# Substitutions in a nanobody against an IS30 family transposase

The target was the IS30 family transposase of Francisella noatunensis.

Target sequence: MSERPSSANRKNLYHFEGDTIVGKDHKGAIVTMVDRASRFTILAKSIDRTANSINRILYKVSNGHKILTATFDNGKEFAKHKKLTSETGIKSILC

Starting nanobody, numbered sequentially along the chain: QVQLQESGGGLVQAGESLRLSCAASGGTISNYDMGWFRQAPGKEREFVASISWDGKEIYAMDFVKGRFTISRDNSKNTLYLQMNSLKPEDTAVYYCAAWLIDDDGIVRLPDAYWGQGTQVTVSS

Computed backbone of the complex, before any changes:
């Protein structure tokens, strides 16, 4: 949705691109999250790549960082955009 | 305060190997998870691989699996990246990083300790 910022990069802050990296033996994962505007990067250990685990991480991260959206792309052909939520909520889409 | 210095970069031809080292000083790395990142010209820094403080958990991006091996030697206070079968697409500055993970398993990369980087250039 948000294709063009209307002003300085500050208006585009808090929209994160997420990715997951599977650990050895397909157990465990690292979730990477990068603010699209500032390139601020967060890593988090996760027990797996499920939507529930990613959402739990997003809530934990949001305790210390403002997150408006987080987009996770599981396929190289697909990308999804996130809706803006209330300041206490986060929308994520697992493609 | 831990200080990190990468070495081992250079110019190589496609198909060759390099071994990067990241020597730590000013503190021990034995309690830190560590990893390698890279930044190609005109691109954002990207995660390459990481290894837990005790060496038991290894994560690597798919684009390097089978070619790059991350390892650490806590007795030498050093992290390594063995890079085999190098491709021109691997050309980048490679950065070593060390971090503590909080109780929730989260790390904010600006809070990590970073080396200054070592250039790897792979010609075709």
């Amino acid at each position: 949705m948000s294709e063009r910022p209307s002003s300085a990069n500050r208006k585009n802050l808090y929209h994160f691109e997420g990715d997951t990296i599977v650990g050895k033996d397909h157990k465990g994962a690292i979730v990477t999250m990068v603010d699209r505007a500032s390139r601020f990067t967060i890593l988090a250990k996760s027990i797996d790549r499920t939507a529930n685990s990613i959402n739990r991480i997003l809530y934990k991260v949001s305790n210390g960082h403002k997150i408006l959206t987080a987009t996770f792309d599981n396929g190289k052909e697909f990308a999804k955009h996130k809706k803006l939520t209330s300041e206490t909520g986060i929308k994520s889409i697992l493609c | 305060q831990v200080q990190l210095q990468e070495s081992g970069g250079g110019l190589v031809q496609a198909g060759e190997s390099l071994r990067l080292s990241c020597a730590a000083s000013g503190g021990t790395i034995s309690n830190y998870d560590m990893g390698w990142f890279r930044q190609a010209p005109g691109k954002e820094r990207e995660f390459v691989a990481s290894i837990s403080w005790d060496g038991k958990e290894i994560y690597a991006m798919d684009f390097v699996k089978g070619r790059f091996t991350i390892s650490r030697d806590n007795s030498k206070n050093t992290l390594y990246l063995q890079m085999n079968s190098l491709k021109p697409e691997d050309t980048a500055v490679y950065y070593c990083a060390a971090w503590l993970i909080d109780d929730d398993g989260i790390v904010r990369l600006p809070d990590a300790y970073w080396g200054q980087g070592t250039q790897v250039t792979v010609s075709s």

All structures and outcomes described here came from computational prediction of the binding interface, and none was measured.

## Mutant 1: p.Tyr59Arg

Arginine replaced the binder's Tyr59, a CDR2 residue that lay against target Gly23, Ala29 and Ile30. The predicted hold on the target became far looser, and the starting design was kept. The mutant could not be placed reliably on the target, so its contacts were unknown. A flexible, charged side chain was probably a poor substitute for a ring on this small nonpolar patch.

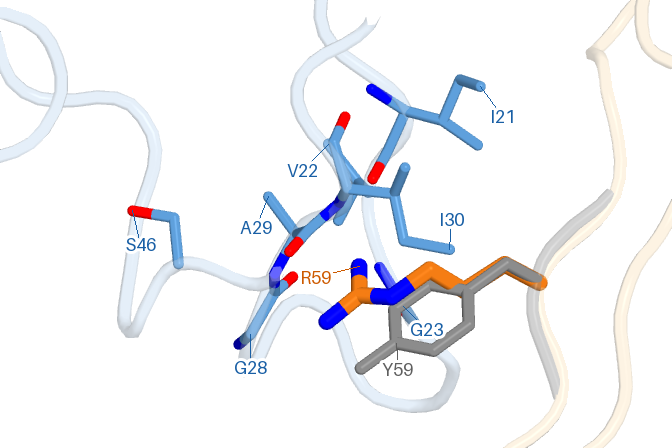
p.Tyr59Arg laid onto the earlier pose near target Gly23, Ala29 and Ile30, with the old side chain gray, the new one orange and target residues blue. Only one of the repeated predictions is pictured each time, with dashes for its possible hydrogen bonds; only those that persist from model to model count as bonds in the text.

## Mutant 2: p.Gly105Pro

Gly105 in CDR3, which shared a backbone hydrogen bond with target Lys45, became proline. The substitution was predicted to destabilize the complex and was dropped. Proline kept that bond and touched target Lys60, but binder Asp104 lost its packing against Lys60, as did binder Val107 against target Leu43. The rigid ring may have pushed its neighbors out of position.

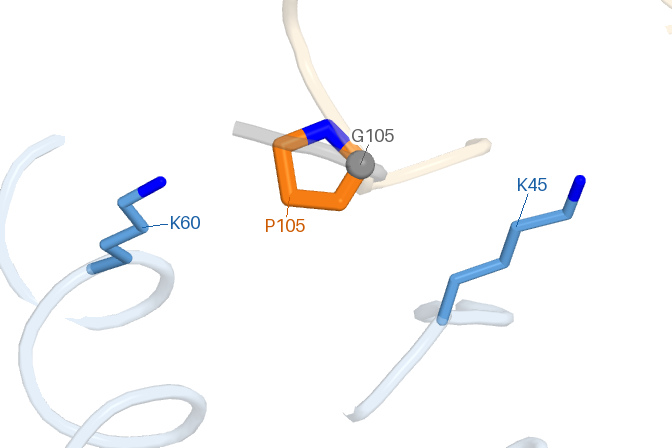
p.Gly105Pro with target Lys45 and Lys60.

## Mutant 3: p.Trp99Phe and p.Ile101Leu

In CDR3, Trp99 rested on target Leu43 and Ile101 on target Lys45; they became phenylalanine and leucine. Predicted binding increased, and this mutant became the best design so far. Both new residues kept the same partners, so the contacts did not explain the gain. A smaller ring or a differently branched chain may have fitted more closely, but neither was tested alone.

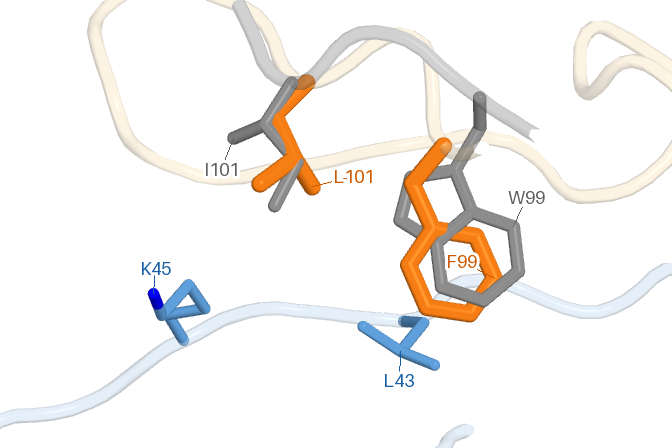
p.Trp99Phe and p.Ile101Leu with target Leu43 and Lys45.

## Mutant 4: p.Arg108Pro

Proline replaced CDR3 Arg108, which touched target Phe40 in the best design so far. The modelled hold tightened, and the substitution was carried forward. Pro108 lay against both Phe40 and His65 of the target. Its compact ring plausibly suited these aromatic side chains, and may also have steadied the backbone between binder Val107 and Leu109, both hydrogen-bonded to a target strand.

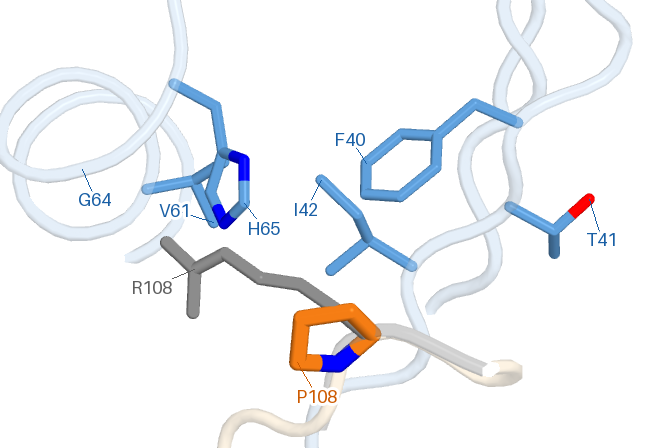
p.Arg108Pro with target Phe40, Ile42 and His65.

## Mutant 5: p.Leu109Phe

Leu109 in CDR3 made a backbone hydrogen bond with target Thr41 and packed against Thr41 and Leu43. Changing it to phenylalanine greatly destabilized the predicted complex, so leucine stayed. No dependable binding arrangement emerged. The larger, flat ring may not have fitted where the two backbones ran so close together.

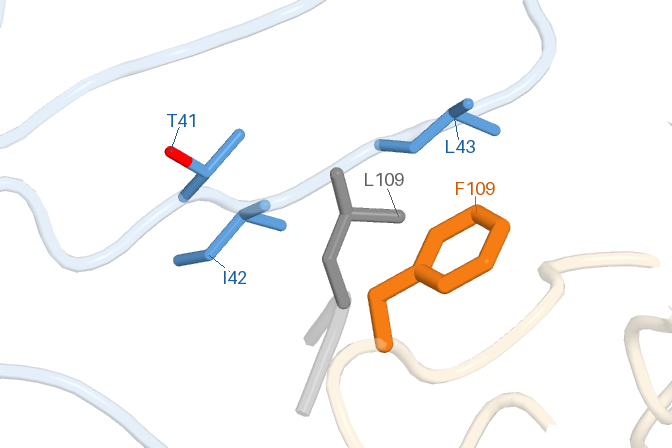
p.Leu109Phe laid onto the earlier pose, beside target Thr41, Ile42 and Leu43.

## Mutant 6: p.Tyr59Phe and p.Ile106Ser

Tyr59 in CDR2, by now covering target Val22, Gly23, Gly28, Ala29 and Ile30, became phenylalanine. Ile106 in CDR3, which met Lys60 and Val61 on a target helix, became serine. Computed binding decreased sharply, and neither was kept.

Phe59 retained all of the tyrosine's partners. Ser106 left the helix for target Ala44, and binder Val107 stopped packing against target Leu43. Loss of the hydrophobic side chain at 106 seemed the likelier cause, although the pairing left that unproven.

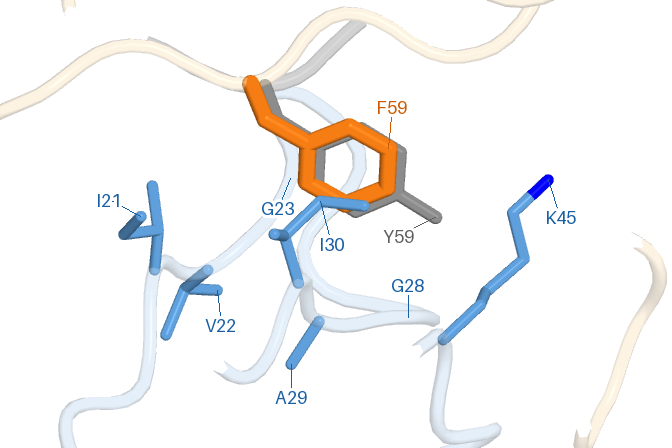
p.Tyr59Phe with target Val22, Gly23, Gly28, Ala29 and Ile30.

## Mutant 7: p.Ile58Gln and p.Pro108Leu

Glutamine replaced CDR2 Ile58, which touched target Lys24 and bonded to its backbone, while leucine replaced CDR3 Pro108 beside target Phe40 and His65. The predicted hold loosened, and the pair was discarded. Gln58 preserved both interactions and Leu108 added target Ile42, but binder Ile106 lost target Lys60. Removing proline's restraint may have let the loop shift, though a cost at position 58 could not be excluded.

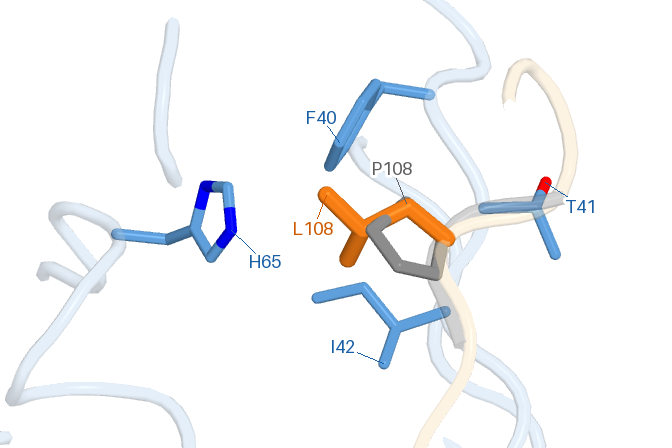
p.Pro108Leu with target Phe40, Ile42 and His65.

## Mutant 8: p.Gly105Phe and p.Leu109Lys

Two CDR3 residues bonded to the target's backbone were changed: Gly105, paired with Lys45, to phenylalanine, and Leu109, paired with Thr41 and touching Leu43, to lysine. The modelled complex was strongly destabilized, and both were dropped. The binder's position could not be predicted with confidence. Either bulk in place of glycine or a charge beside target Leu43 could have disrupted the pairing.

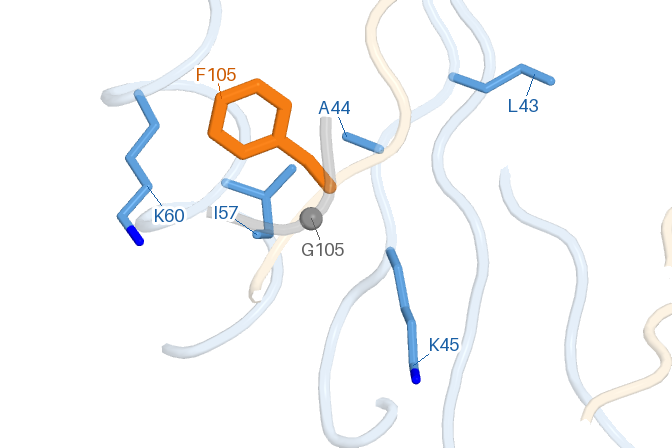
p.Gly105Phe with target Ala44, Lys45, Ile57 and Lys60.

## Mutant 9: p.Thr28Ser

Thr28 in CDR1 had no lasting contact with the target and was changed to serine. Predicted binding was essentially unchanged, and the best design so far stood. Serine also stayed clear of the target, which probably explained why losing a methyl group mattered so little.

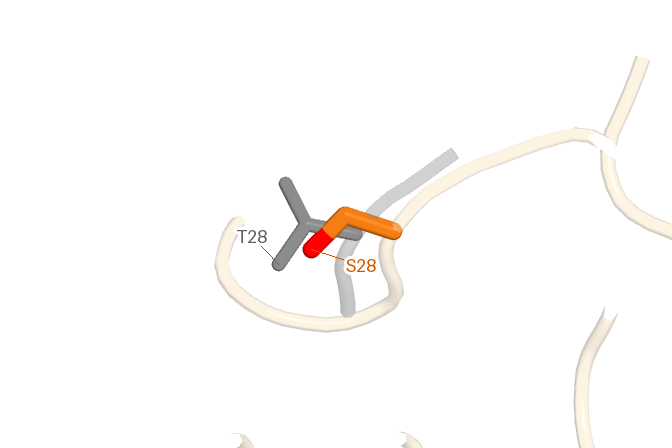
p.Thr28Ser, with no target residue near enough to draw.

## Mutant 10: p.Tyr59Phe and p.Asp104Trp

Tyr59, on the target patch around Gly23 and Ile30, again became phenylalanine. Tryptophan replaced CDR3 Asp104, which packed against target Lys60 and formed a salt bridge with it. The expected hold was neither appreciably tighter nor looser, and the pair was not adopted.

Phe59 kept the patch and added target Ile21, while Trp104 still leaned on Lys60. This suggested that neither the tyrosine hydroxyl nor that salt bridge was essential, although opposing effects might have cancelled.

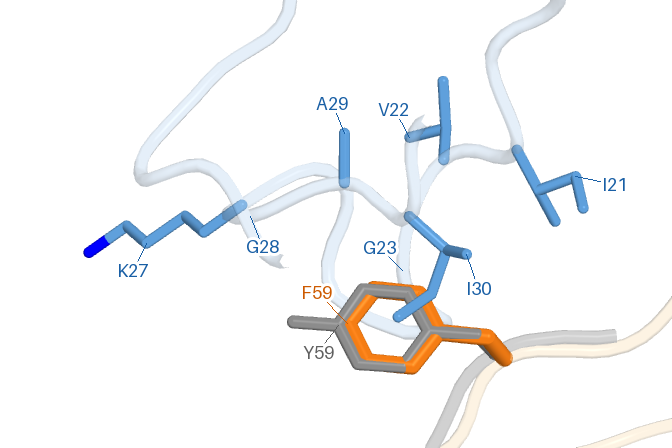
p.Tyr59Phe with target Ile21, Val22, Gly23, Ala29 and Ile30.

## Mutant 11: p.Asn31Thr and p.Leu100Asn

Asn31 in CDR1 became threonine and Leu100 in CDR3 became asparagine; neither had consistently touched the target. The pair stabilized the predicted complex and entered the best design so far. The new residues made no regular target contacts either, leaving the gain unexplained. An indirect effect on loop shape was possible, from either substitution or both.

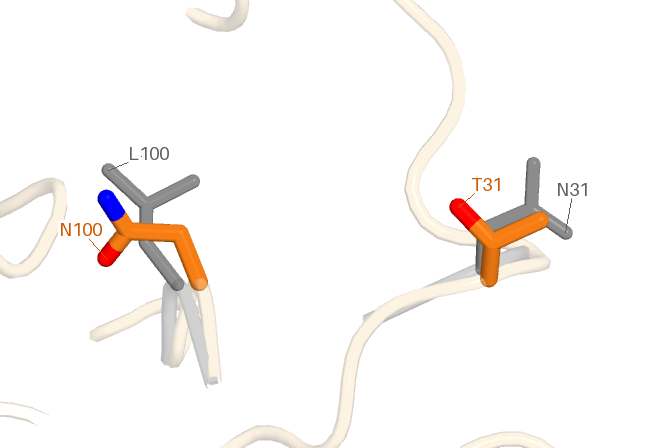
p.Asn31Thr and p.Leu100Asn, with no target residue within drawing range.

## Mutant 12: p.Ser50Val and p.Pro108Asn

Valine replaced CDR2 Ser50, which grazed target Ile30, and asparagine replaced CDR3 Pro108, which sat on target Phe40. The computed hold became much looser, and neither was retained.

Val50 packed against Ile30, but Asn108 had no steady partner and the binder shifted. Binder Phe47 and Leu101 gained contacts, while Asp33 lost its salt bridge to target Lys45, Asp104 its packing against target Lys60, and Leu109 its backbone bond to target Thr41. Either releasing Phe40 or adding bulk near Ile30 might have started the movement.

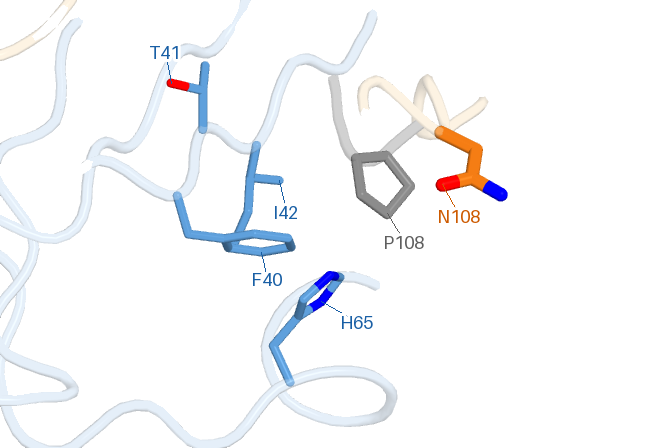
p.Pro108Asn with target Phe40, Thr41, Ile42 and His65.

## Mutant 13: p.Ile106Gln

Ile106, the CDR3 residue against target Lys60 and Val61, became glutamine. This was predicted to destabilize the complex, so isoleucine remained. Gln106 touched target Ala44 and neither helix residue. As a lone substitution, it supported the inference that the helix was best met by a hydrophobic side chain here.

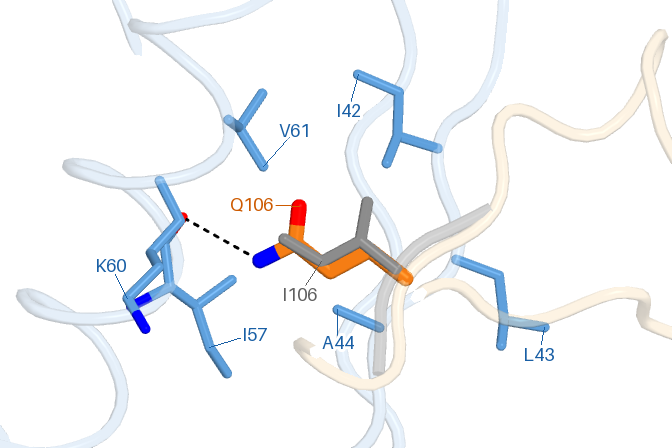
p.Ile106Gln with target Ala44, Lys60 and Val61.

## Mutant 14: p.Asp104Gly and p.Gly105Asp

These substitutions swapped two CDR3 neighbors: Asp104, resting on target Lys60, and Gly105, bonded to the backbone of target Lys45. Predicted binding fell steeply, and the original order was kept.

Gly104 took over the Lys45 bond and made a backbone hydrogen bond to Lys60, while Asp105 only brushed the target. Binder Leu101 and Ile106 found new contacts, but Asp33, Ile106 and Val107 lost their side-chain interactions with target Lys45, Lys60 and Leu43, respectively. The loop appeared to depend on having its glycine at 105.

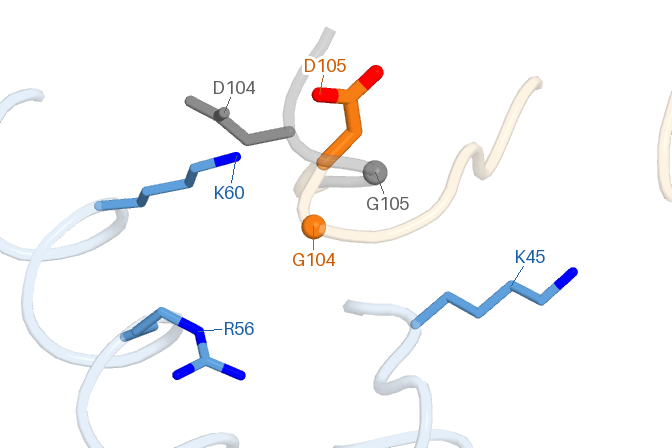
p.Gly105Asp and p.Asp104Gly with target Lys45, Arg56 and Lys60.

## Mutant 15: p.Glu57Met and p.Tyr59Glu

In CDR2, methionine replaced Glu57, a salt-bridge partner of target Lys45, and glutamate replaced Tyr59, which covered target Ile21 to Gly23 and Gly28 to Ile30. The modelled hold was far looser, and the mutant was set aside. It gave no trustworthy pose. Removing a charge pair and putting a charge on a nonpolar patch could both have contributed.

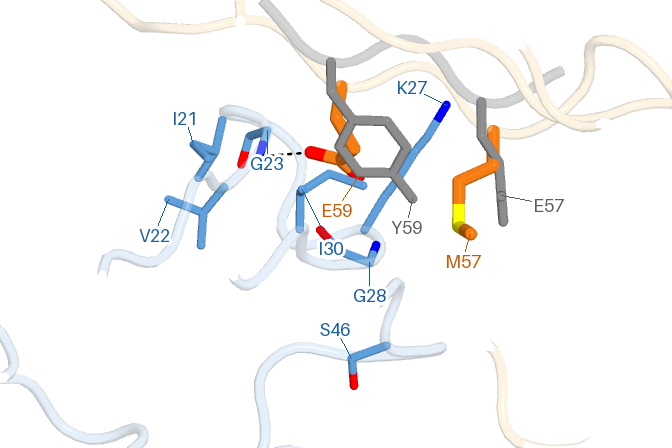
p.Tyr59Glu and p.Glu57Met with target Ile21, Gly23, Lys27, Gly28 and Ile30.

## Mutant 16: p.Asp104Tyr and p.Val107Trp

In CDR3, Asp104 beside target Lys60 became tyrosine, and Val107, which both packed against target Leu43 and bonded to its backbone, became tryptophan. The predicted complex was greatly destabilized, and neither was carried forward.

Tyr104 reached widely, including to target Ile47, Ser53, Arg56 and Ile57. Trp107 kept the backbone bond but lost the packing, and target Lys45 exchanged its salt bridge with binder Asp33 for one with Asp103. The added contacts apparently did not make up for those disturbed.

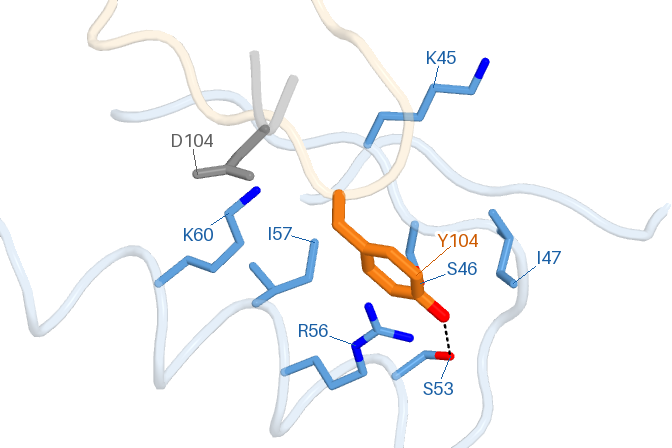
p.Asp104Tyr with target Lys45, Ser53, Arg56, Ile57 and Lys60, the old binder laid onto the new pose.

## Mutant 17: p.Asp104Thr

Asp104, lying against target Lys60, was changed on its own to threonine. Computed binding showed a large decrease, and aspartate was retained. Thr104 scarcely reached Lys60, and binder Val107 lost its packing against target Leu43. Lost charge alone was a doubtful explanation, since tryptophan had been tolerated in mutant 10. Threonine's branching next to the backbone may instead have distorted the loop.

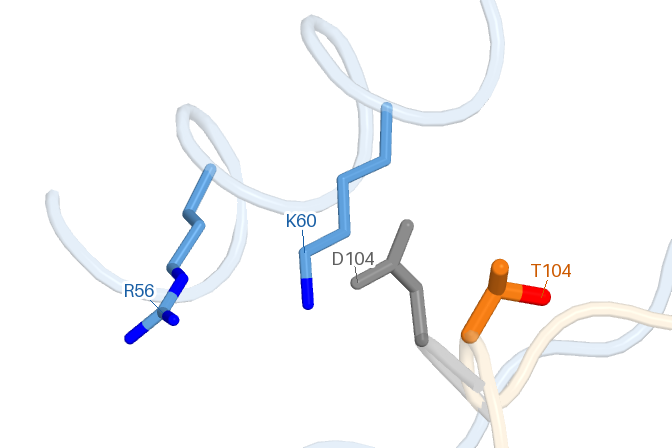
p.Asp104Thr with target Arg56 and Lys60.

## Mutant 18: p.Glu57Phe and p.Leu101Thr

Two partners of target Lys45 were replaced: salt-bridged Glu57 in CDR2 by phenylalanine, and closely packed Leu101 in CDR3 by threonine. The predicted hold loosened, leaving the best design so far in place. Phe57 lay against target Lys27 and Gly28 instead, and Thr101 had no persistent target contact. Lys45 thus lost both a countercharge and a nonpolar neighbor, the likely source of the decline.

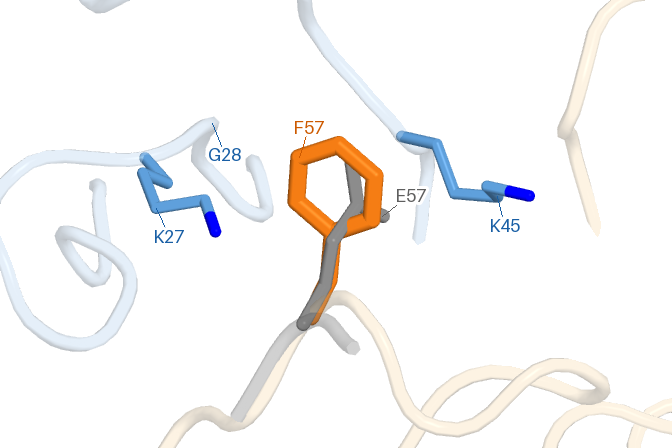
p.Glu57Phe with target Lys27, Gly28 and Lys45.

## Mutant 19: p.Tyr59Trp and p.Gly105Ile

Tryptophan replaced CDR2 Tyr59 on the target patch around Gly23 and Ile30, and isoleucine replaced CDR3 Gly105, the backbone partner of target Lys45. The pair severely destabilized the modelled complex and was dropped.

Trp59 kept most of the patch, trading target Gly28 for Lys45. Ile105 lacked the backbone bond and only skimmed the strand. Binder Leu101 moved off Lys45, Asp33 lost its salt bridge there, and Val107 no longer packed against target Leu43. This resembled other changes at 105, though the larger ring at 59 may have shared the cost.

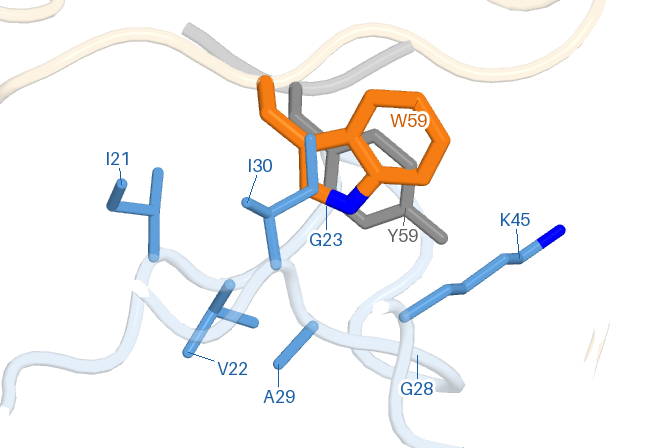
p.Tyr59Trp with target Ile21, Gly23, Gly28, Ile30 and Lys45.

## The resulting design

The best design overall was mutant 11, which carried p.Asn31Thr, p.Trp99Phe, p.Leu100Asn, p.Ile101Leu and p.Arg108Pro. It was predicted to bind far better than the starting nanobody, and its interface was modelled with confidence.

Final sequence: QVQLQESGGGLVQAGESLRLSCAASGGTISTYDMGWFRQAPGKEREFVASISWDGKEIYAMDFVKGRFTISRDNSKNTLYLQMNSLKPEDTAVYYCAAFNLDDDGIVPLPDAYWGQGTQVTVSS

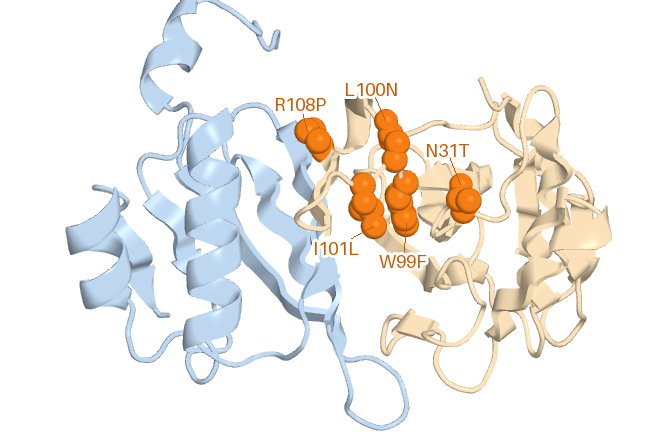
The whole final complex, with the target pale blue, the binder pale orange and the side chains that differ from the start as orange spheres.

## What the predictions favored

The predictions favored a CDR3 running along the target strand, with binder residues 105, 107 and 109 bonded backbone to backbone with target Lys45, Leu43 and Thr41. The preferred residues were glycine at 105, modest aliphatic side chains at 106, 107 and 109, and proline at 108 against target Phe40. Position 104 did best when it stayed packed against target Lys60, and binder Phe99 and Leu101 were favored as a pair.

Outside CDR3, the models favored tyrosine, or possibly phenylalanine, at binder position 59, and acidic side chains at 33 and 57 around target Lys45. Framework Glu44 paired with target Arg39, and framework Phe47 and Met61 covered target Ile21, but these, like Asp33, were never varied.

The predictions argued against charge at 59, polar residues at 106, threonine at 104, any replacement tried at 105, and aromatic bulk at 109 or perhaps 107, although several of these were tested only in pairs. New contacts generally did not help when Val107 lost its packing against target Leu43 or Asp33 parted from target Lys45.